# Substitutions in a nanobody designed against an acyl carrier protein

The target was an acyl carrier protein from Planctomycetota.

Target sequence: MMADEIRQAVRTHLLEDVLAGEDPSNLTDDMPLRTSGIIDSMGVIRLTGFLEQRFGIRVEAHETGVENTDTVDAIVSFVESKAD

Starting nanobody, numbered sequentially along the chain: EVQLVESGGGLVQPGGSLRLSCAASGFTFSSSYMAWFRQAPGKEREFVAESNPYGSTNYGASVVGRFTMSRDDSKNTVYLQMNSLRAEDTAVYYCAAVVLTSPGRWVDYWGQGTLVTVSS

Predicted complex (target, then binder):
């Protein structure tokens, strides 16, 4: 339930931001985002703002490294770890 | 109208220090993410520092331990204290803001930049 909502919201954000104009099927949940260069540092900051507002979580600046942000799967897991 | 105005750049000797300022207006500063980037001639723009609305900071690997970012919400201003400067720190330094412009939409704004030259 919560993971599906998080995944859908994260995917929508990415397809409206860094992947604007891309077919949704081109974004797979295990695709590297940071290490491939799809999301740069400003993109991570925008993603962080989105996650905090959308899910009411607080993200510390040191938590935005590749391990938490390199794939949709990683982002979903990170948000789950911060929620409740 | 969003404005970000950098100041404090200049010529400095290696090992020296400079403090950059960025005065912000036209948006809600206290809820915005503020950042510093730099770009040396012929190179890609490089992340330097970020300050989130909660006071947490993050730094690029090339500057960590030497640069300190701070923010003063009462003056809508961010600062970058640059110590132990090296020739490779020579760049145009840009202030950036990531601002909530509508529900779910964060937009980045950039200042005009201030030049820092580190040379003997």
């Amino acid at each position: 339930m919560m993971a599906d909502e998080i995944r859908q919201a994260v995917r929508t954000h990415l397809l409206e931001d860094v992947l604007a104009g891309e077919d949704p099927s081109n974004l797979t949940d295990d695709m590297p985002l940071r290490t491939s260069g799809i999301i740069d540092s400003m993109g991570v900051i925008r993603l962080t703002g989105f996650l905090e507002q959308r899910f009411g979580i607080r993200v510390e600046a040191h938590e935005t490294g590749v391990e938490n942000t390199d794939t949709v799967d990683a982002i979903v897991s990170f948000v789950e770890s911060k929620a409740d | 109208e969003v404005q970000l105005v950098e100041s404090g750049g200049g010529l400095v000797q290696p090992g020296g220090s400079l403090r950059l300022s960025c005065a912000a207006s036209g948006f809600t500063f206290s809820s915005s993410y503020m950042a510093w980037f730099r770009q040396a001639p012929g190179k890609e723009r490089e992340f330097v520092a970020e300050s989130n609305p909660y006071g947490s900071t993050n730094y690029g690997a090339s500057v960590v331990g030497r640069f300190t970012m701070s923010r003063d919400d009462s003056k809508n201003t961010v600062y970058l204290q640059m110590n132990s400067l090296r020739a490779e720190d020579t760049a145009v330094y840009y202030c950036a803001a990531v601002v909530l412009t509508s529900p779910g939409r964060w937009v980045d704004y950039w200042g005009q930049g201030t030049l820092v030259t580190v040379s003997s």

All structures and binding changes described here were predicted by computer, not measured in the lab.

## N52I

The binder's Asn52, in CDR2, hydrogen-bonded to the backbone of target Val59. The way I see it, N52I was a large loss for predicted binding. The mutant could not be placed reliably on the target. Isoleucine has no polar side-chain group, so losing that bond was a likely cause.

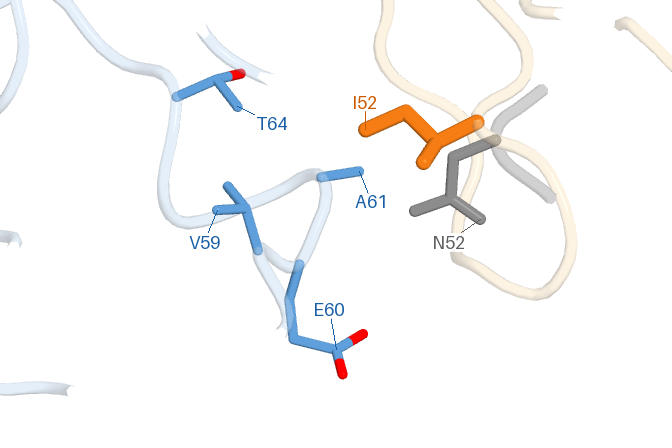
N52I near target Val59, Glu60 and Ala61, with the old side chain in gray, the new one in orange and target residues in blue. These views use one predicted model apiece and draw its polar contacts as dashes; the text counts only contacts that most of the models share.

## A97F

Binder Ala97, in CDR3, only grazed target Met42. A97F appeared to impair modelled binding severely, leaving no dependable binding mode. So slight a contact does not explain this, though the bulky ring may have disturbed the base of the loop.

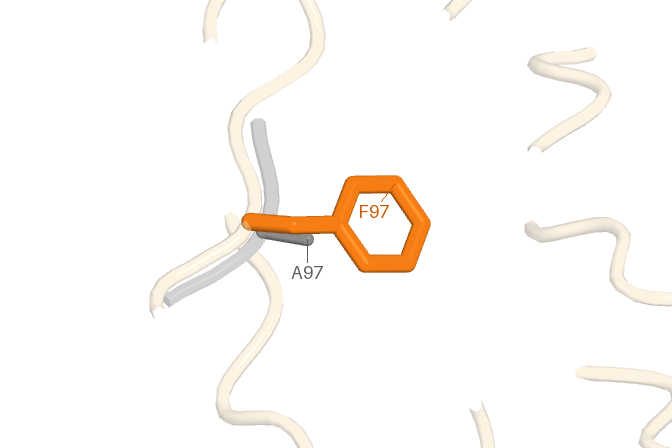
A97F, with no target residue close enough to be drawn.

## W106K

In CDR3, Trp106 lay against target Arg46, Gly49 and Phe50 and hydrogen-bonded to the Gly49 backbone. As a variant of the parent sequence, W106K was a weaker predicted binder. Its position on the target was uncertain. Lysine probably could not replace a broad aromatic face, and it would bring positive charge near Arg46.

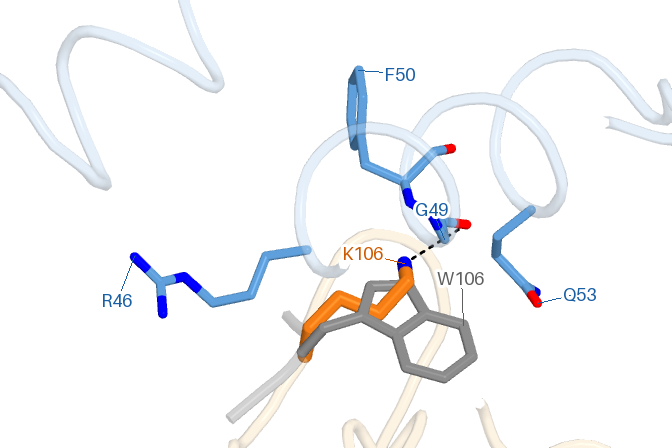
W106K beside target Arg46, Gly49, Phe50 and Gln53.

## G104N

The backbone of Gly104, in CDR3, hydrogen-bonded to target Gln53. I read G104N as a non-event for predicted binding, and the parent sequence was kept. Asn104 touched target Phe50 instead of bonding to Gln53, perhaps a roughly even trade.

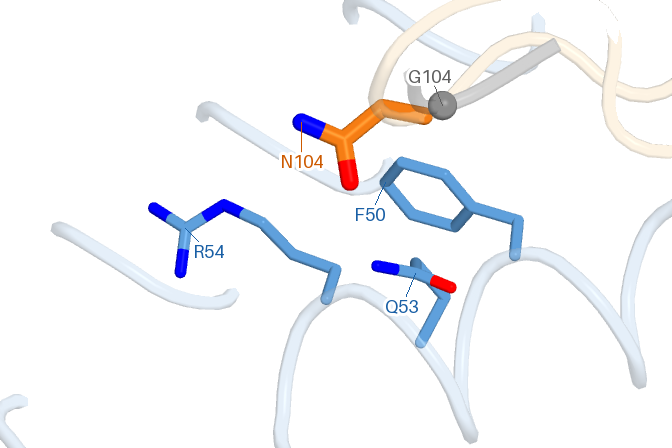
G104N near target Phe50, Gln53 and Arg54.

## Y33D

Tyr33, in CDR1, rested on a target helix at Ile45, Thr48 and Gly49 and hydrogen-bonded to target Glu52. Y33D appeared to impair predicted binding greatly. No trustworthy complex emerged. Aspartate is probably too short to cover this surface, and its charge would repel Glu52.

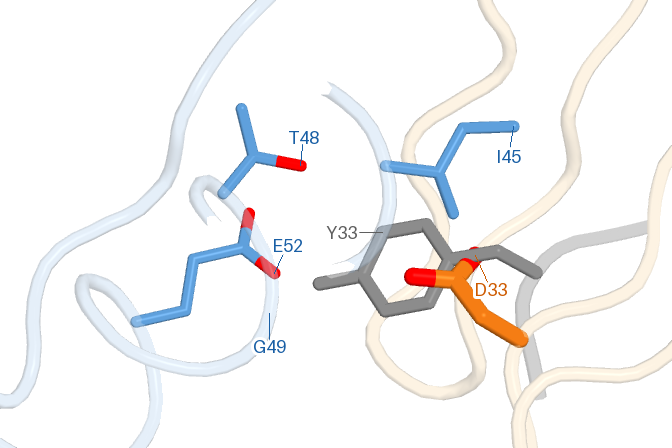
Y33D facing target Ile45, Thr48, Gly49 and Glu52.

## E50D/Y54F

Both substitutions lay in CDR2, where Glu50 touched target Ile45 and Tyr54 touched target Glu52 and Arg58. Compared with the parent sequence, E50D/Y54F was a weaker binder in the model. Both new residues kept those partners, and Phe54 added a hydrogen bond from its backbone to Arg58. The contacts do not explain the decline, and neither substitution can be singled out.

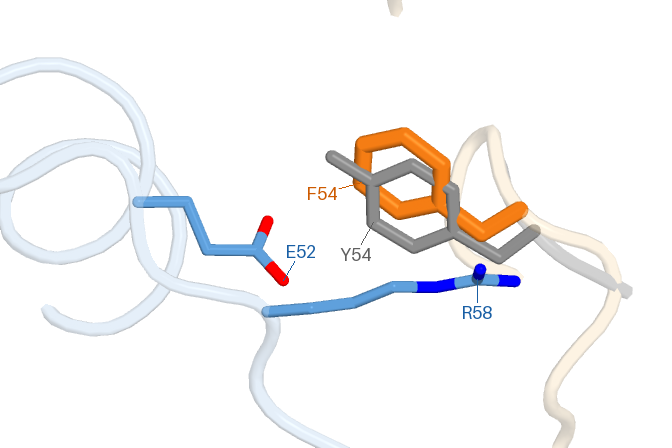
Y54F beside target Glu52 and Arg58.

## Y33T

This mutant put threonine in place of the tyrosine that spanned target Ile45, Thr48 and Gly49 and bonded to Glu52. To my eye, Y33T was a major loss for predicted binding. The model could not settle on an arrangement. Threonine is uncharged, which suggests that losing the ring and its far-reaching hydroxyl was damaging even without repulsion.

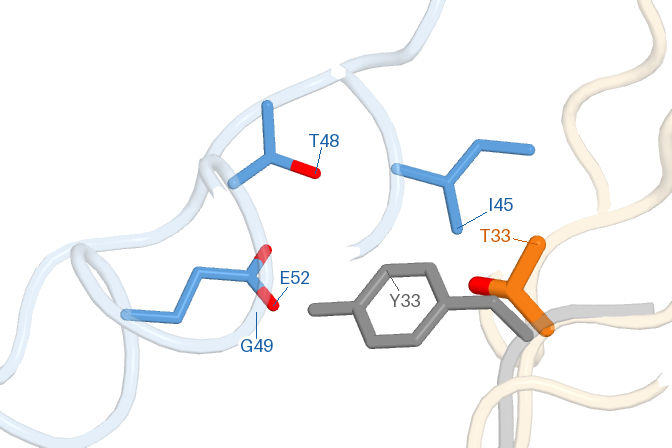
Y33T facing target Ile45, Thr48, Gly49 and Glu52.

## S56H

Ser56, in CDR2, hydrogen-bonded to the backbone of target Ala61. S56H appeared to impair computed binding, and the mutant's placement was unreliable. A small hydroxyl can approach a backbone closely, whereas an imidazole ring may have been too large.

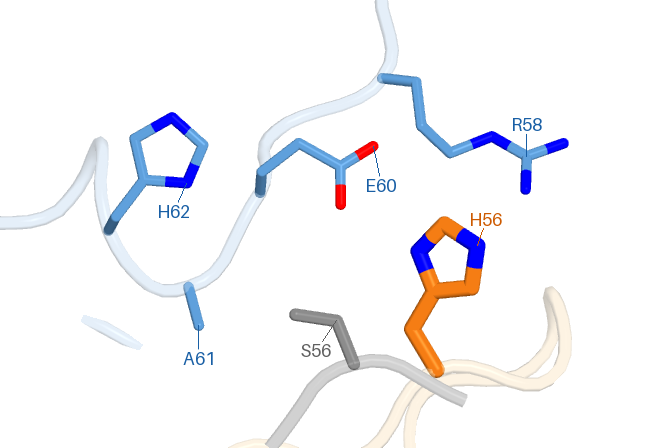
S56H near target Glu60, Ala61 and His62.

## Y33M

Methionine replaced Tyr33, the binder's contact with target Ile45, Thr48, Gly49 and Glu52. As a variant of the parent sequence, Y33M was expected to bind more weakly. It gave no well-defined complex, but the decline was smaller than with aspartate or threonine. A long nonpolar chain may have partly replaced the ring, though not the hydrogen bond.

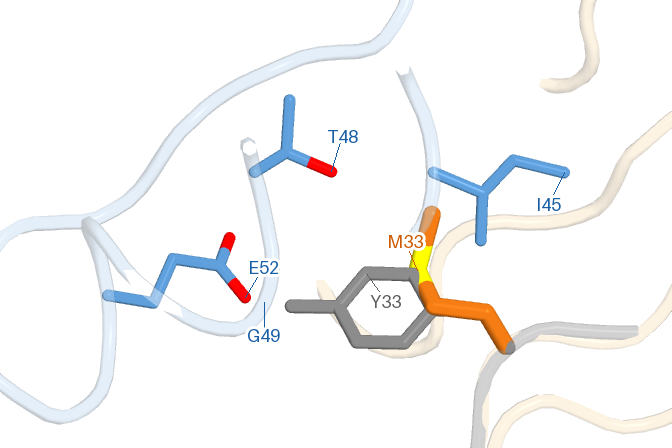
Y33M facing target Ile45, Thr48, Gly49 and Glu52.

## V98R

Val98, in CDR3, nestled among target Met42, Ile45 and Arg46. As I see it, V98R was a heavy loss for predicted binding. No credible docking was found. Arginine probably crowded this largely nonpolar site while placing like charge beside Arg46.

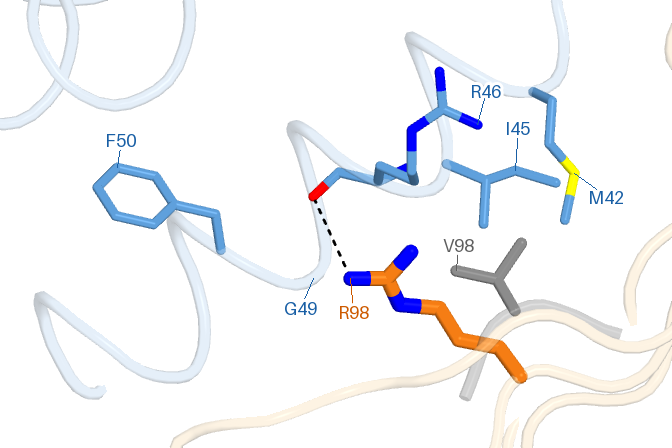
V98R among target Met42, Ile45 and Arg46.

## Y33K/Y54R

This mutant replaced binder Tyr33, which lay along the target helix from Ile45 to Glu52, and Tyr54, which touched target Glu52 and Arg58. Y33K/Y54R appeared to impair predicted binding sharply, and its contacts could not be resolved. The earlier single mutants made the loss of Tyr33 a plausible cause, but this pair could not separate the two effects.

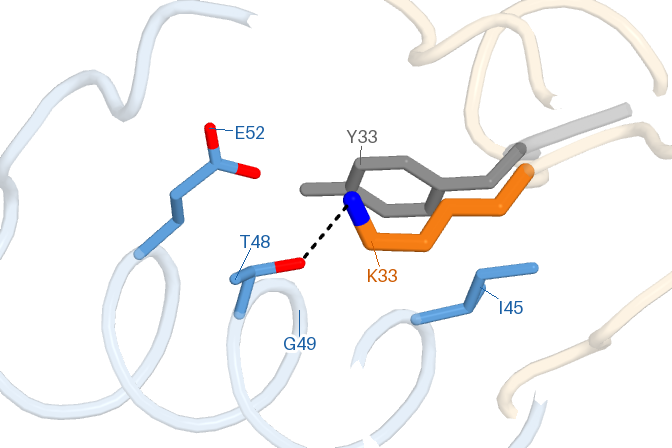
Y33K facing target Ile45, Thr48, Gly49 and Glu52.

## A96D

Ala96, at the start of CDR3, touched target Met42. Relative to the parent sequence, A96D was a much weaker predicted binder. It had no convincing fit to the target. Burying a carboxylate against methionine would probably mean shedding water without gaining a polar partner.

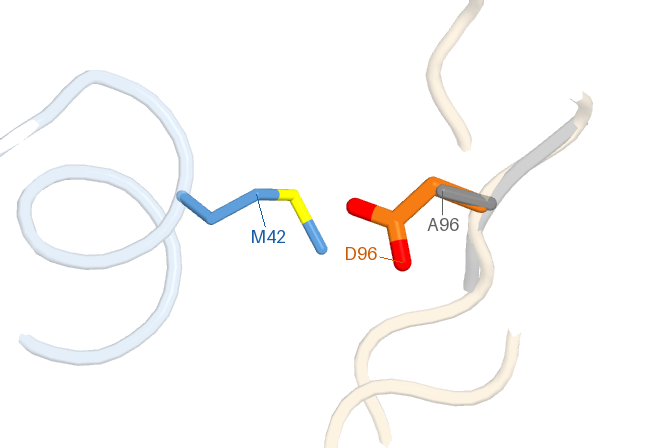
A96D beside target Met42, with the mutant laid onto the earlier design's pose.

## Y54D/G104A

Binder Tyr54 touched target Glu52 and Arg58, while the Gly104 backbone bonded to target Gln53. The way I see it, Y54D/G104A was a large gain for predicted binding, and it became the parent sequence.

Asp54 formed a salt bridge with Arg58, although it also sat near the like-charged Glu52. Ala104 only brushed Gln53, and binder Asn52 gained contact with target Ala61. The salt bridge may have helped, as may alanine's stiffening of CDR3, but neither substitution was tested alone.

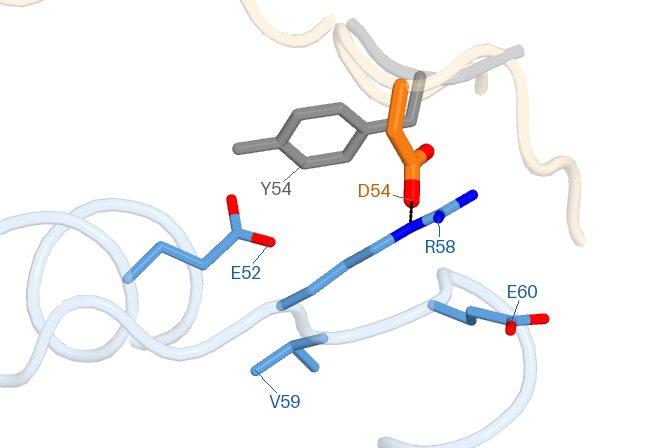
Y54D near target Glu52, Arg58, Val59 and Glu60.

## W106F

In this parent sequence, Trp106 covered target Arg46, Gly49 and Phe50 and hydrogen-bonded to both the Gly49 backbone and Gln53. W106F appeared to improve modelled binding and was carried forward.

Phe106 touched all four residues without either hydrogen bond. Elsewhere, binder Leu100 lost contact with Gln53, and Asp54 no longer sat close to target Glu52. Taken with W106K, this suggests that the site needed an aromatic face more than a hydrogen-bond donor. Reduced repulsion at Asp54 may also have contributed.

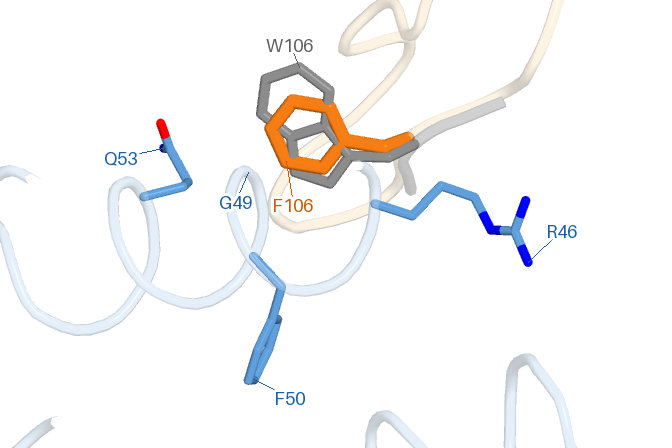
W106F against target Arg46, Gly49, Phe50 and Gln53.

## A104I

Binder Ala104 made only glancing contact with target Gln53. As a variant of the parent sequence, A104I was predicted to bind far more weakly. Ile104 made no lasting target contact, so the contacts offer little explanation. Since glycine, asparagine and alanine had all been accommodated, a side chain branched next to the backbone may have strained the loop.

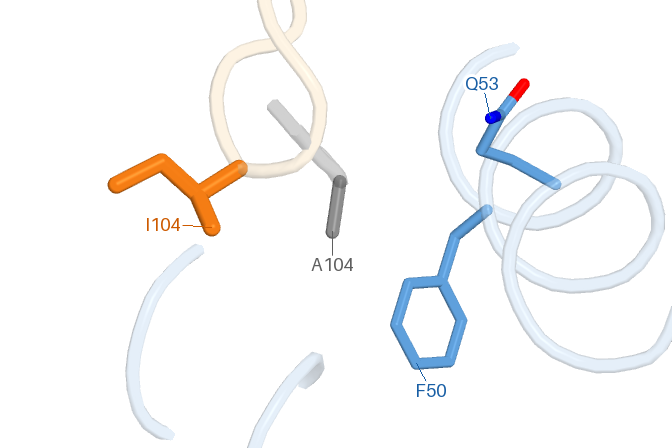
A104I near target Phe50 and Gln53.

## D54R

Binder Asp54 lay against target Arg58 and formed a salt bridge with it. In my reading, D54R was a gain for predicted binding, and it became the parent sequence.

The binder's Arg54 formed a salt bridge with target Glu52 and hydrogen-bonded to the Val59 backbone, while still touching the now like-charged Arg58. Binder Ser56 gained a hydrogen bond to target Glu60, and Asn52 lost contact with Ala61. With both charges on offer, the site could apparently pair with either sign, and arginine's reach probably added the backbone bond. This result also pointed to Y33K as the likelier problem in Y33K/Y54R, though the background differed.

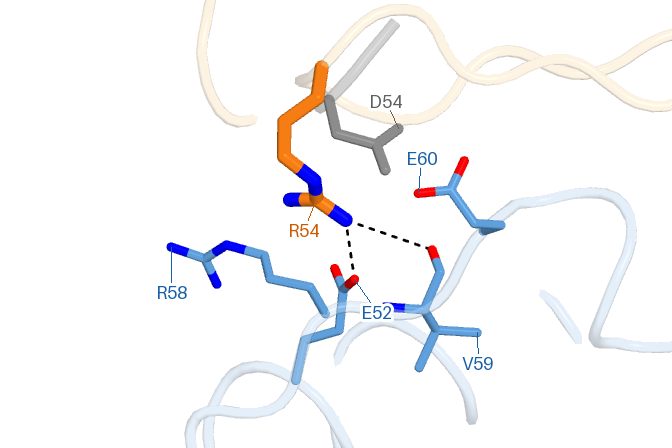
D54R near target Glu52, Arg58, Val59 and Glu60.

## V98Q

Glutamine replaced binder Val98, which touched target Met42, Ile45 and Arg46. V98Q appeared to impair predicted binding severely, and no reliable complex was obtained. Because neutral glutamine fared poorly just as arginine had, extra length and polarity seemed a better explanation than charge alone.

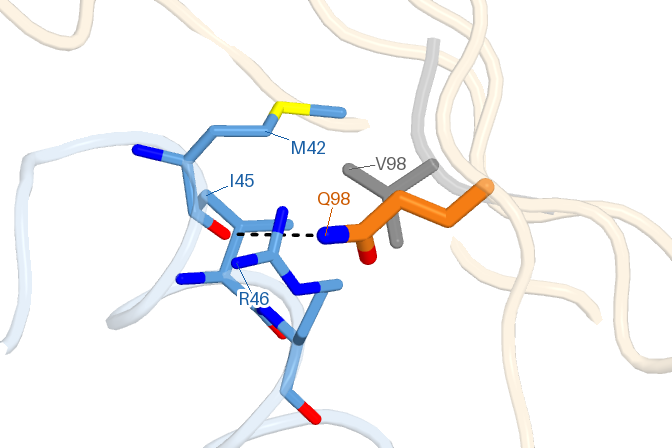
V98Q among target Met42, Ile45 and Arg46.

## N52I in the Y54R/G104A/W106F background

Binder Asn52 still hydrogen-bonded to the backbone of target Val59. As a variant of this parent sequence, N52I was a much weaker predicted binder.

This time the contacts could be read. Ile52 touched target Glu60 and Ala61 but made no bond to Val59. Binder Arg54 also lost its bond to Val59, Ser56 its close contact with Glu60, and Asn58 its contact with target His62. Asn52 therefore probably helped align much of CDR2 along the target.

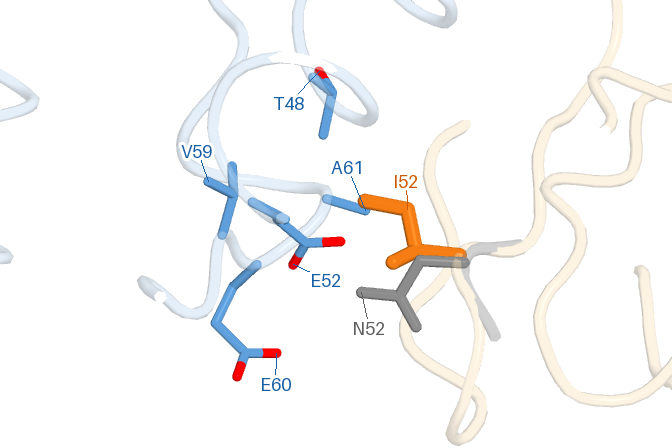
N52I near target Val59, Glu60 and Ala61.

## The final design

The best design carried Y54R/G104A/W106F. It was predicted to bind far better than the starting nanobody, with a confidently modelled interface.

Final sequence: EVQLVESGGGLVQPGGSLRLSCAASGFTFSSSYMAWFRQAPGKEREFVAESNPRGSTNYGASVVGRFTMSRDDSKNTVYLQMNSLRAEDTAVYYCAAVVLTSPARFVDYWGQGTLVTVSS

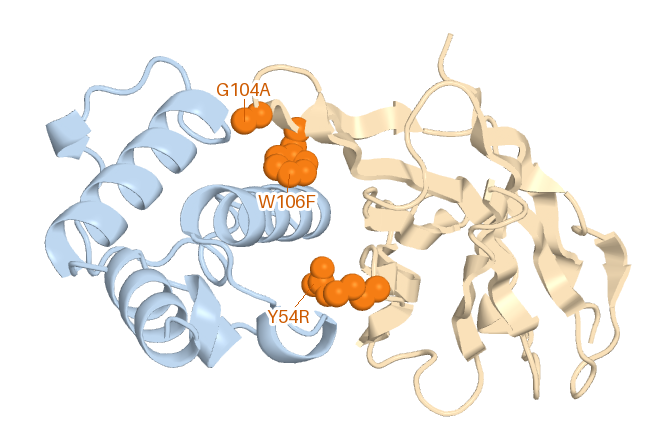
The final complex, with the target in pale blue, the binder in pale orange and side chains that differ from the start as orange spheres.

## What the predictions favor against this target

Along the target helix from Ser41 to Gln53, the predictions favored close, mostly nonpolar contact. Target Met42 was surrounded by binder Phe37, Ala96, Val98, Asp108 and Trp110, and Asp108 also formed a salt bridge with target Arg46. Of these, only positions 96 and 98 were varied, and both favored their small nonpolar residues. Aromatic rings suited the surface around target Gly49: tyrosine at binder position 33, whose hydroxyl reached Glu52, and phenylalanine at 106.

Along the target stretch from Arg58 to His62, the predictions favored polar side chains that could bond to the backbone. Binder Asn52 and Ser56 did this with little bulk, while Arg54 reached both the Val59 backbone and target Glu52.

The changes to avoid, according to these predictions, were nonaromatic residues at binder positions 33 and 106, charge at 96, long polar side chains at 98, isoleucine at 52 and histidine at 56. Positions 97 and 104 hardly touched the target, yet phenylalanine and isoleucine, respectively, were costly there, so the predictions favored keeping both small.